Mutating a minibinder against a Streptococcus enzyme

The target is N-acetylglucosamine-1-phosphate uridyltransferase / glucosamine-1-phosphate N-acetyltransferase from Streptococcus.

Target sequence, possibly a single domain: MSNYAIILAAGKGTRMKSDLPKVLHKVAGISMLEHVFRSVGAIQPEKTVTVVGHKAELVEEVLAGQTEFVTQSEQLGTGHAVMMTEPILEGLSGHTLVIAGDTPLITGESLKNLIDFHINHKKCGYYLDC

Starting binder sequence: QRNIIVAGSDGGAMSIAGKKALVILALEPGLPPVRVEMDVDESMSVEEIIKKAEKKIKKNFKKSLSKKQYKKALRIARKQIREYFNQ

The two are predicted to dock like this:
């Protein structure tokens, strides 16, 4: 079974007063986007696609060579951002993780738990409804 | 078929698989995340799902969290559940 990841990094971020996109602000020495990318590594995605838009060149520089990129030219929401990845991900089977690039506290273990939860839900267990 | 959605914001993440939902709330660096599993179905409104999650957080975590952490957990859970259904 294959895993895929979509990292949402197209927006300015709410409540930011600088021109630097929120995902590029640093927490503990590296950007929020870098924290998220490291956490995504825990699910060993076959493909990772980072959706860029606002200040796309700055965002692309941080993860250059580590992810594919697609551009969301108009800020039309998360569903639209996911649609921009279709040239890369359409027709692929497996589980897709969609994660915001500005959530550095979510750990790789938590992301694995979410995928495992989805897989295990179809399995009869001690306390699960079959 | 591709089926997992996680919409991070302030440290919340969520997935629904069948009749079960898992909500994970990362409140602080180094603190174990708050994990909420609950039964859901298609007849439930988003607000009903939020209230169910809030009740589980209160029951299972209110005494182990500081007042500030508890309020944050409720806020993040509410936001994450709304984001999950509004995508």
């Amino acid at each position: 079974m294959s895993n895929y990841a979509i990292i949402l990094a197209a927006g300015k971020g709410t409540r930011m007063k600088s021109d630097l996109p929120k995902v590029l602000h640093k927490v503990a020495g590296i950007s929020m986007l870098e924290h998220v990318f490291r956490s995504v590594g825990a699910i060993q995605p076959e493909k990772t696609v980072t959706v860029v838009g606002h200040k796309a060149e700055l965002v692309e520089e941080v993860l250059a060579g580590q992810t594919e990129f697609v551009t969301q030219s108009e800020q039309l929401g998360t569903g639209h951002a996911v649609m921009m990845t279709e040239p890369i991900l359409e027709g692929l089977s497996g589980h897709t993780l969609v994660i915001a690039g500005d959530t550095p506290l979510i750990t790789g273990e938590s992301l694995k738990n979410l995928i495992d939860f989805h897989i295990n839900h179809k399995k009869c267990g001690y306390y699960l409804d079959c | 078929q591709r089926n997992i959605i996680v919409a991070g914001s302030d440290g919340g993440a969520m997935s629904i698989a069948g009749k079960k939902a898992l909500v994970i709330l990362a409140l602080e660096p180094g603190l174990p995340p708050v994990r909420v599993e609950m039964d859901v179905d298609e007849s439930m409104s988003v607000e009903e799902i939020i209230k169910k999650a809030e009740k589980k957080i209160k029951k299972n975590f209110k005494k182990s969290l500081s007042k500030k952490q508890y309020k944050k957990a409720l806020r993040i859970a509410r936001k994450q559940i709304r984001e999950y259904f509004n995508q």

All structures and binding effects here are computed rather than measured, so they may be mistaken.

The first step, L22F in the binder's third strand, is predicted to weaken binding. The leucine rests against target L114 and F117, whereas the phenylalanine variant cannot be placed reliably on the target. Both side chains are hydrophobic, so the ring's size or shape may be the problem. The starting design remains the parent sequence, the best so far and the one each step builds on.

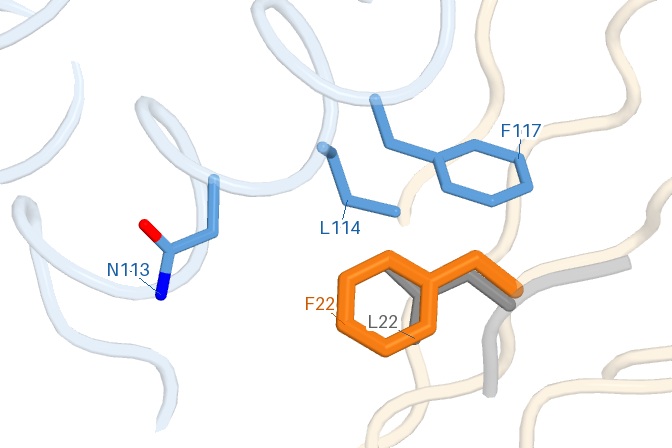
Binder L22F beside target N113, L114 and F117, with the old side chain in gray, the new one in orange and target residues in blue. These views use one predicted model apiece and draw its polar contacts as dashes; the description keeps to bonds found in a majority of the models.

Due to A17D and L27V, the modelled interaction is undermined. D17 keeps alanine's contacts with target F117, H118 and H121 and adds a hydrogen bond to H121, while position 27 still only grazes target L105. Binder G8 gains a hydrogen bond to target T103, but binder R2 loses its bonds to target L89 and T96. Partly burying a charge may cost more than the new bonds return.

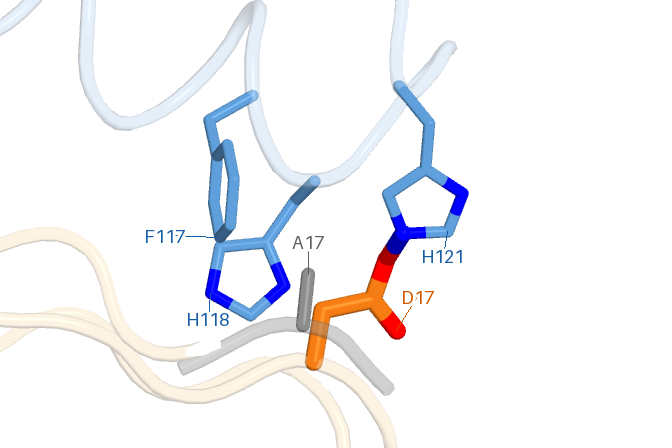
Binder A17D with target F117, H118 and H121.

With G8H and E28P, the binder is expected to grip the target far worse. G8 lies at the edge of target A100, T103 and I106, and E28 brushes target L105. The variant has no dependable bound structure. Histidine could crowd the space glycine leaves, or proline could distort its loop.

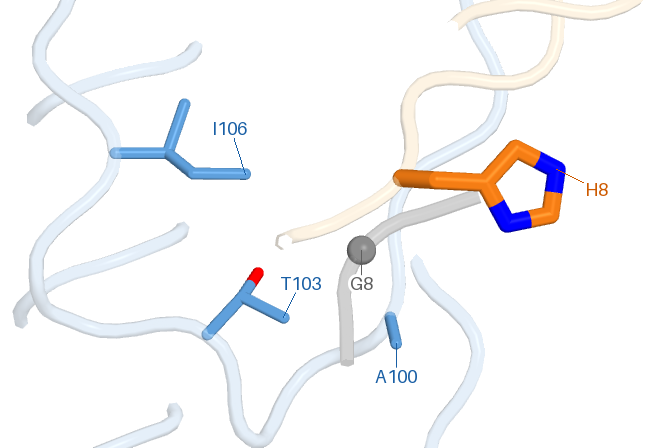
Binder G8H with target A100, T103 and I106.

A13W, in the binder's second strand, lowers predicted binding. Alanine makes only glancing contact with target I106 and L114, and with tryptophan the binding position becomes uncertain. Light contact need not mean there is room for a large ring.

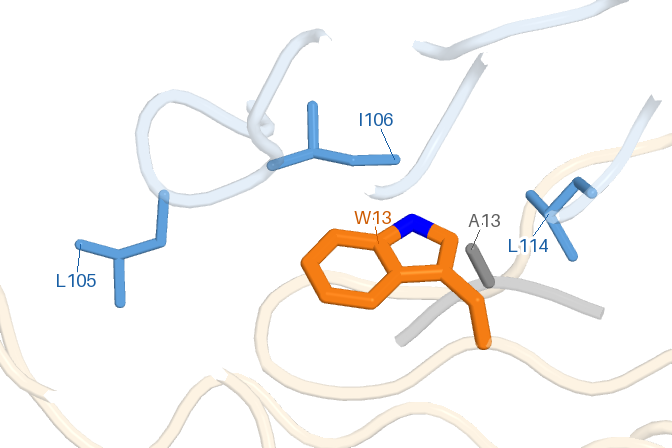
Binder A13W near target L105, I106 and L114.

Due to G11W and A21L, the computed interaction is badly undermined. G11 skims target T103 and I106, and A21 skims target F117. Both mutations add bulk, but no trustworthy complex emerges to show whether either one clashes.

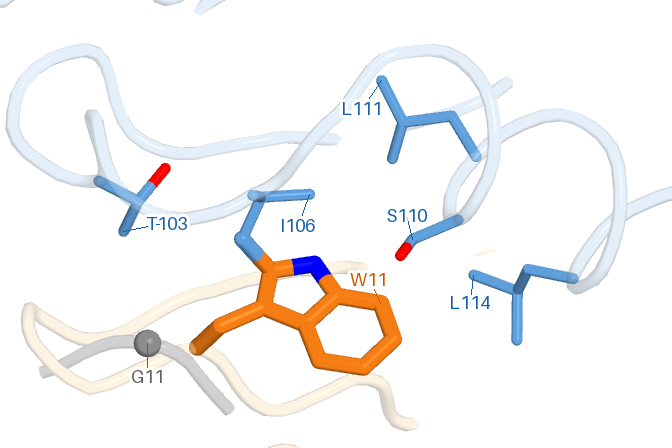
Binder G11W with target T103, I106, S110, L111 and L114.

With G11A and E28A, the predicted grip is worse. Position 11 stays close to target I106 but loses touch with T103, and position 28 gives up its faint contact with target L105. Binder R2 also lets go of target T96. These modest losses may add up.

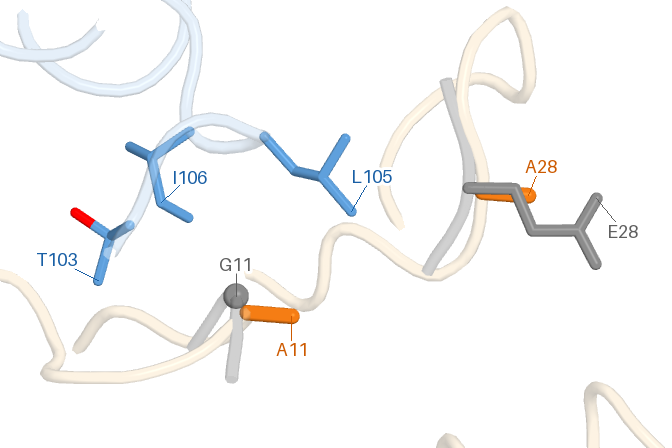
Binder G11A and E28A with target T103, L105 and I106.

The strand mutations K20I and E37W sharply weaken predicted binding. In the parent sequence, K20 lies against target F117 and H121, and E37 also leans on F117. The variant has no convincing placement. Lysine and glutamate can lay their carbon stems on a ring while keeping their charges in water, which may suit this spot better than hydrophobic bulk.

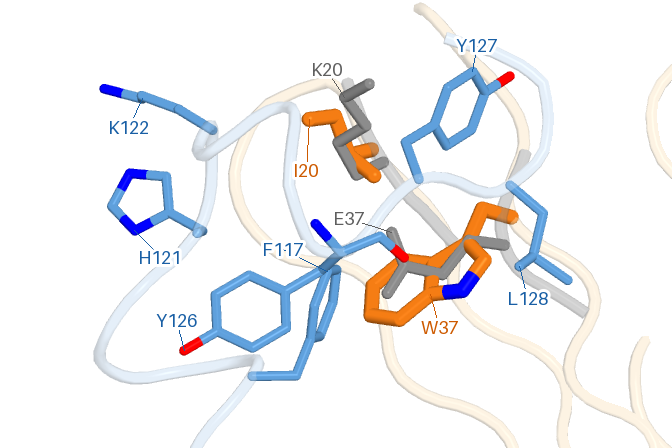
Binder K20I and E37W with target F117, H121, K122, Y126, Y127 and L128.

Due to A21D and A26W, the modelled interaction suffers. A21 is marginally in contact with target F117, and A26 sits against target L105. How the variant would bind is unclear, so the new charge, the new bulk or both could be responsible.

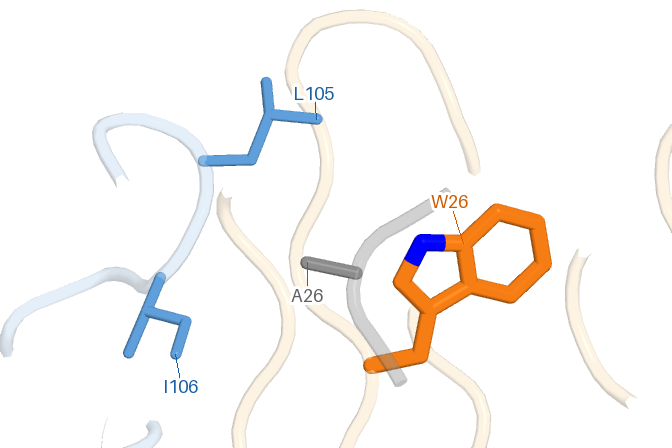
Binder A26W, laid onto the parent's pose, with target L105 and I106.

With M14Y, the binder is expected to hold the target less well. Methionine just reaches target L114, while tyrosine finds no lasting partner. Binder I5 gains contact with target H95, but binder R2, N3 and I24 lose interactions with target T96, H118 and S110, respectively. The cost therefore seems largely indirect.

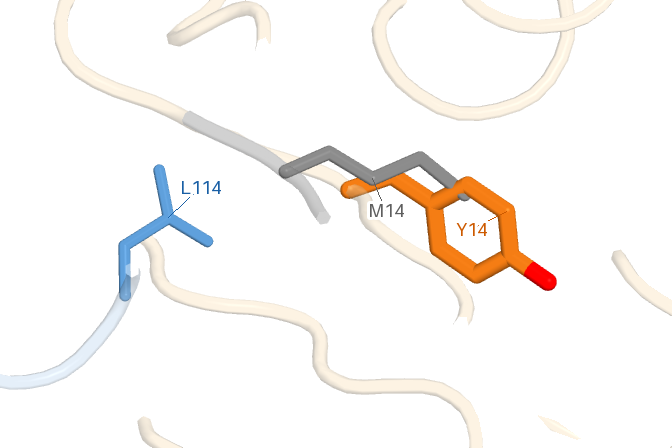
Binder M14Y near target L114.

A21P, in the binder's third strand, reduces predicted binding. Alanine hardly meets target F117, yet the variant lacks a reliable bound arrangement. Proline has no backbone NH and often disrupts sheets, so it may deform the strand carrying binder K20 and L22. The parent sequence is still the starting design.

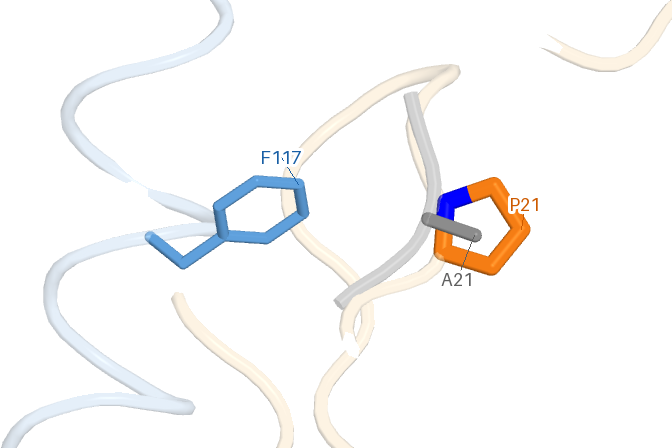
Binder A21P, laid onto the parent's pose, with target F117.

Due to I4W and V6W, the predicted interaction is greatly reinforced. I4 only grazes target T96, V98 and H118, and V6 only grazes V98. Now W4 packs against target V82, T96 and V98, and W6 against target T78 and V98. Nearby, binder I5 settles on target L97, while binder G8 and S9 form hydrogen bonds to target T103 and D102, respectively.

The broad rings plausibly cover a largely nonpolar surface that the shorter side chains can hardly reach, helping to seat the binder's first strand. Their separate contributions are unknown, and both enter the parent sequence.

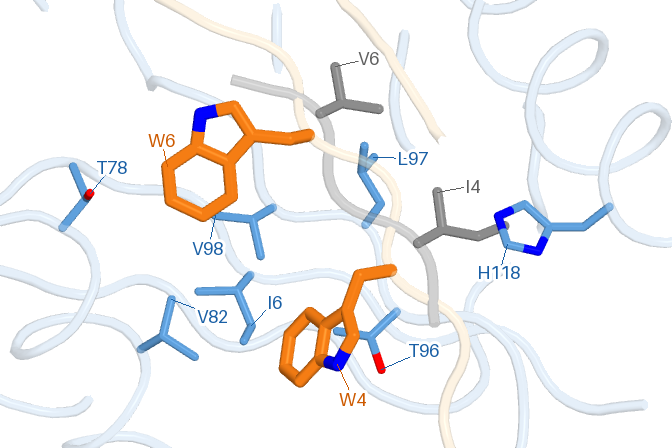
Binder I4W and V6W with target I6, T78, V82, T96, L97, V98 and H118.

With A21I and L22H, the modelled grip is far worse. Position 21 still brushes target F117, and H22 keeps leucine's partners, target L114 and F117. Binder I5 and W6 gain some packing, but binder N3 loses contact with target H95 and H118 and its backbone hydrogen bond with T96. That loss could matter, as could placing a polar ring on a hydrophobic patch.

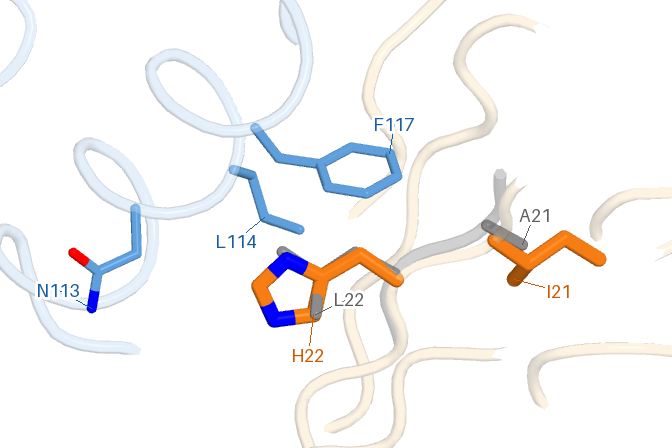
Binder A21I and L22H with target N113, L114 and F117.

The single mutation L22S greatly weakens predicted binding. Serine still meets target F117 but no longer reaches L114. Binder S15 gains contact with target F117, while binder E37 loses a hydrogen bond to target H121. A small polar side chain probably leaves this patch of the target helix poorly covered.

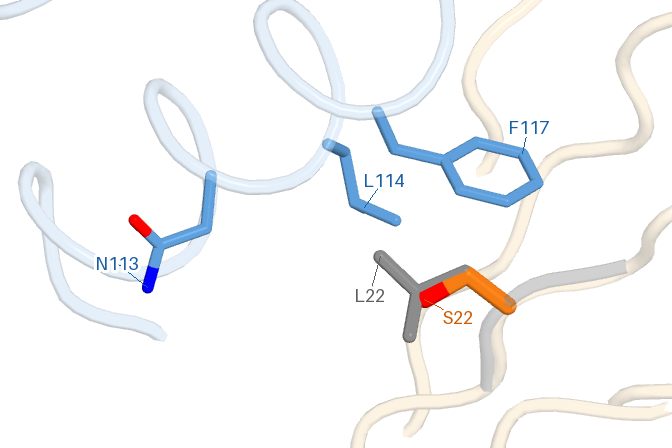
Binder L22S with target N113, L114 and F117.

After Q1M and E28D, the computed interaction is essentially undisturbed. Q1 has a backbone hydrogen bond with target G94, whereas M1 has no stable contact, and position 28 skims target L105 either way. The bond at the binder's tip appears dispensable. Neither mutation is kept.

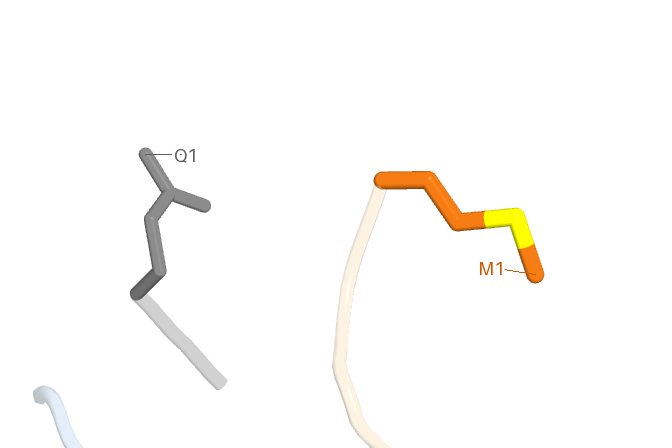
Binder Q1M, with the old binder laid onto the new pose and no target residue close enough to draw.

With L22F, now tried alongside the tryptophans, the binder is predicted to grip far worse. The ring retains target L114 and F117 and adds N113, but binder A17 comes off target F117 and binder E37 loses its hydrogen bond to target H121. Phenylalanine seems to gain contact at its neighbors' expense. Taken together, the variants at position 22 suggest that both leucine's shape and its hydrophobicity matter.

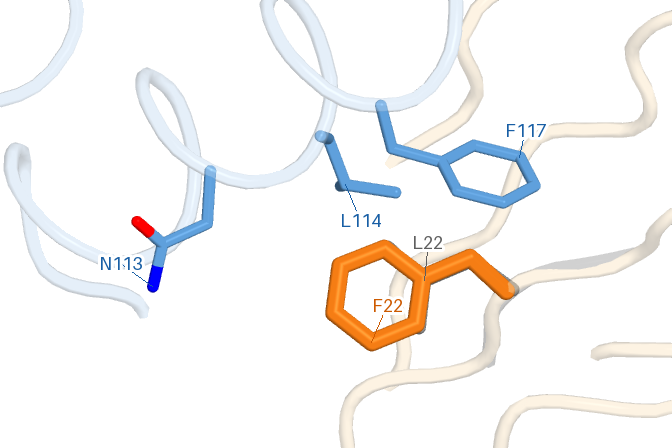
Binder L22F with target N113, L114 and F117.

Q87M, at the binder's C-terminus, strengthens predicted binding. Glutamine has no persistent contact, while methionine lies against target T78 and V98, the same residues that binder W6 meets. A flexible nonpolar side chain likely extends that cluster. The mutation joins the parent sequence.

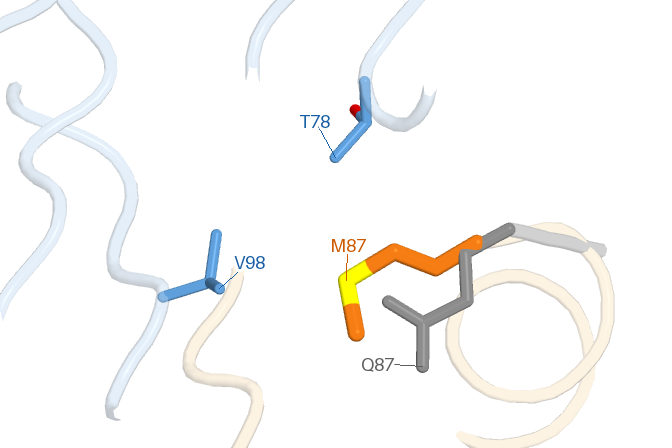
Binder Q87M with target T78 and V98.

After K58E, the modelled interaction is about the same. Neither side chain at this position in the binder's first helix holds any regular contact with the target, which may be why reversing the charge matters so little. The parent sequence keeps its lysine.

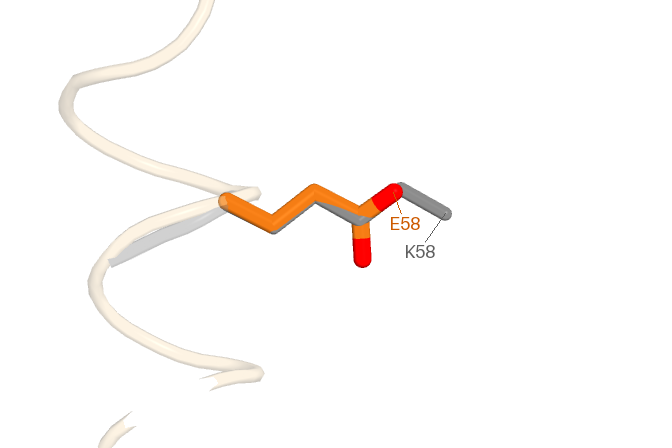
Binder K58E, with no target residue close enough to draw.

With S15A and M87L, the binder is expected to grip the target better. Position 15 trades a hydrogen bond to target H118 for packing against F117, and L87 keeps target T78 but releases V98. Elsewhere, binder A7 meets target I106, the backbone of binder N3 hydrogen bonds to target H118, and binder E83 hydrogen bonds to target T78. A methyl group may suit the aromatic neighbor better than a hydroxyl does, though neither mutation can be credited alone. Both are carried forward.

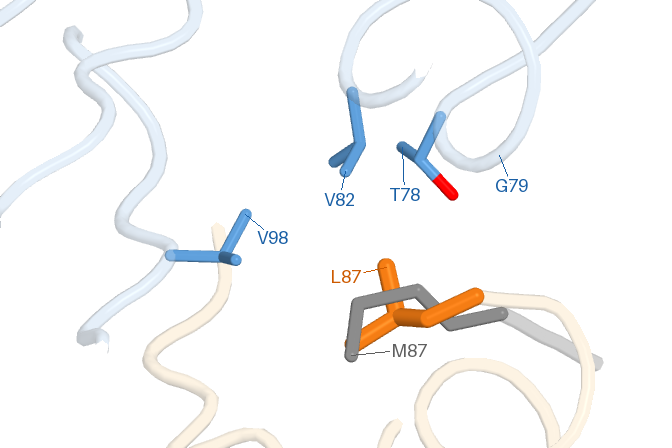
Binder M87L with target T78, G79, V82 and V98.

I16A, in the binder's second strand, weakens predicted binding. Isoleucine lightly touches target F117 and H118, and alanine only H118. The binder shifts, losing the backbone hydrogen bonds from its N3 and G11 to target H118 and T103, along with the contact between its A7 and target I106. Isoleucine favors strands and may support the binder's own shape, and it stays.

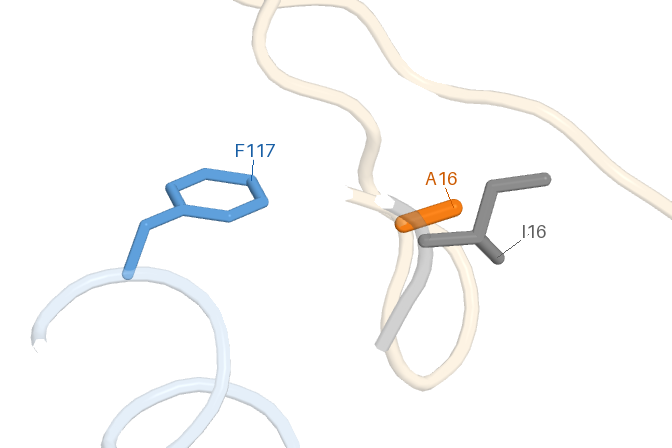
Binder I16A near target F117.

The best design carries I4W, V6W, S15A and Q87L, and is predicted to bind far better than the starting one, with a confidently modelled interface.

Final binder sequence: QRNWIWAGSDGGAMAIAGKKALVILALEPGLPPVRVEMDVDESMSVEEIIKKAEKKIKKNFKKSLSKKQYKKALRIARKQIREYFNL

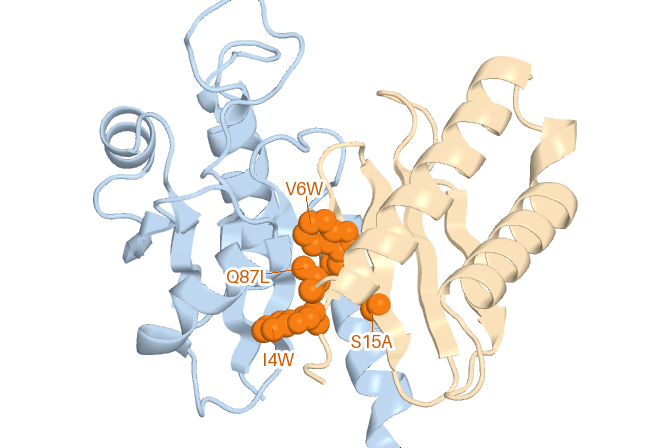
The whole final complex, with the target in pale blue, the binder in pale orange and side chains that differ from the start as orange spheres.

The predictions favor a binder that pairs with the target's sheet and packs nonpolar side chains around the join. Binder I5 and A7 make backbone hydrogen bonds along target T96, V98 and A100, while binder G8, S9 and G11 bond to the target loop at D102 and T103. The largest modelled gain comes from tryptophans at binder positions 4 and 6 together, which in the final complex cover target L8, V82, T96 and V98. Nearby, target T78 suits methionine or leucine at binder position 87 and forms a hydrogen bond with binder E83.

Against the target helix bearing L114, F117, H118 and H121, the predictions favor a close fit from smaller groups. The best binder has alanines at 15 and 17, leucine at 22 and isoleucine at 24, with K20 and E37 leaning on target F117 and I16 retained. Phenylalanine and serine at binder position 22 are best avoided, as are tryptophan at 13, tyrosine at 14 and proline at 21. Replacing binder G8 or G11, putting a charge at 17 or making 20 and 37 hydrophobic also looks unfavorable, although that evidence comes only from paired mutations.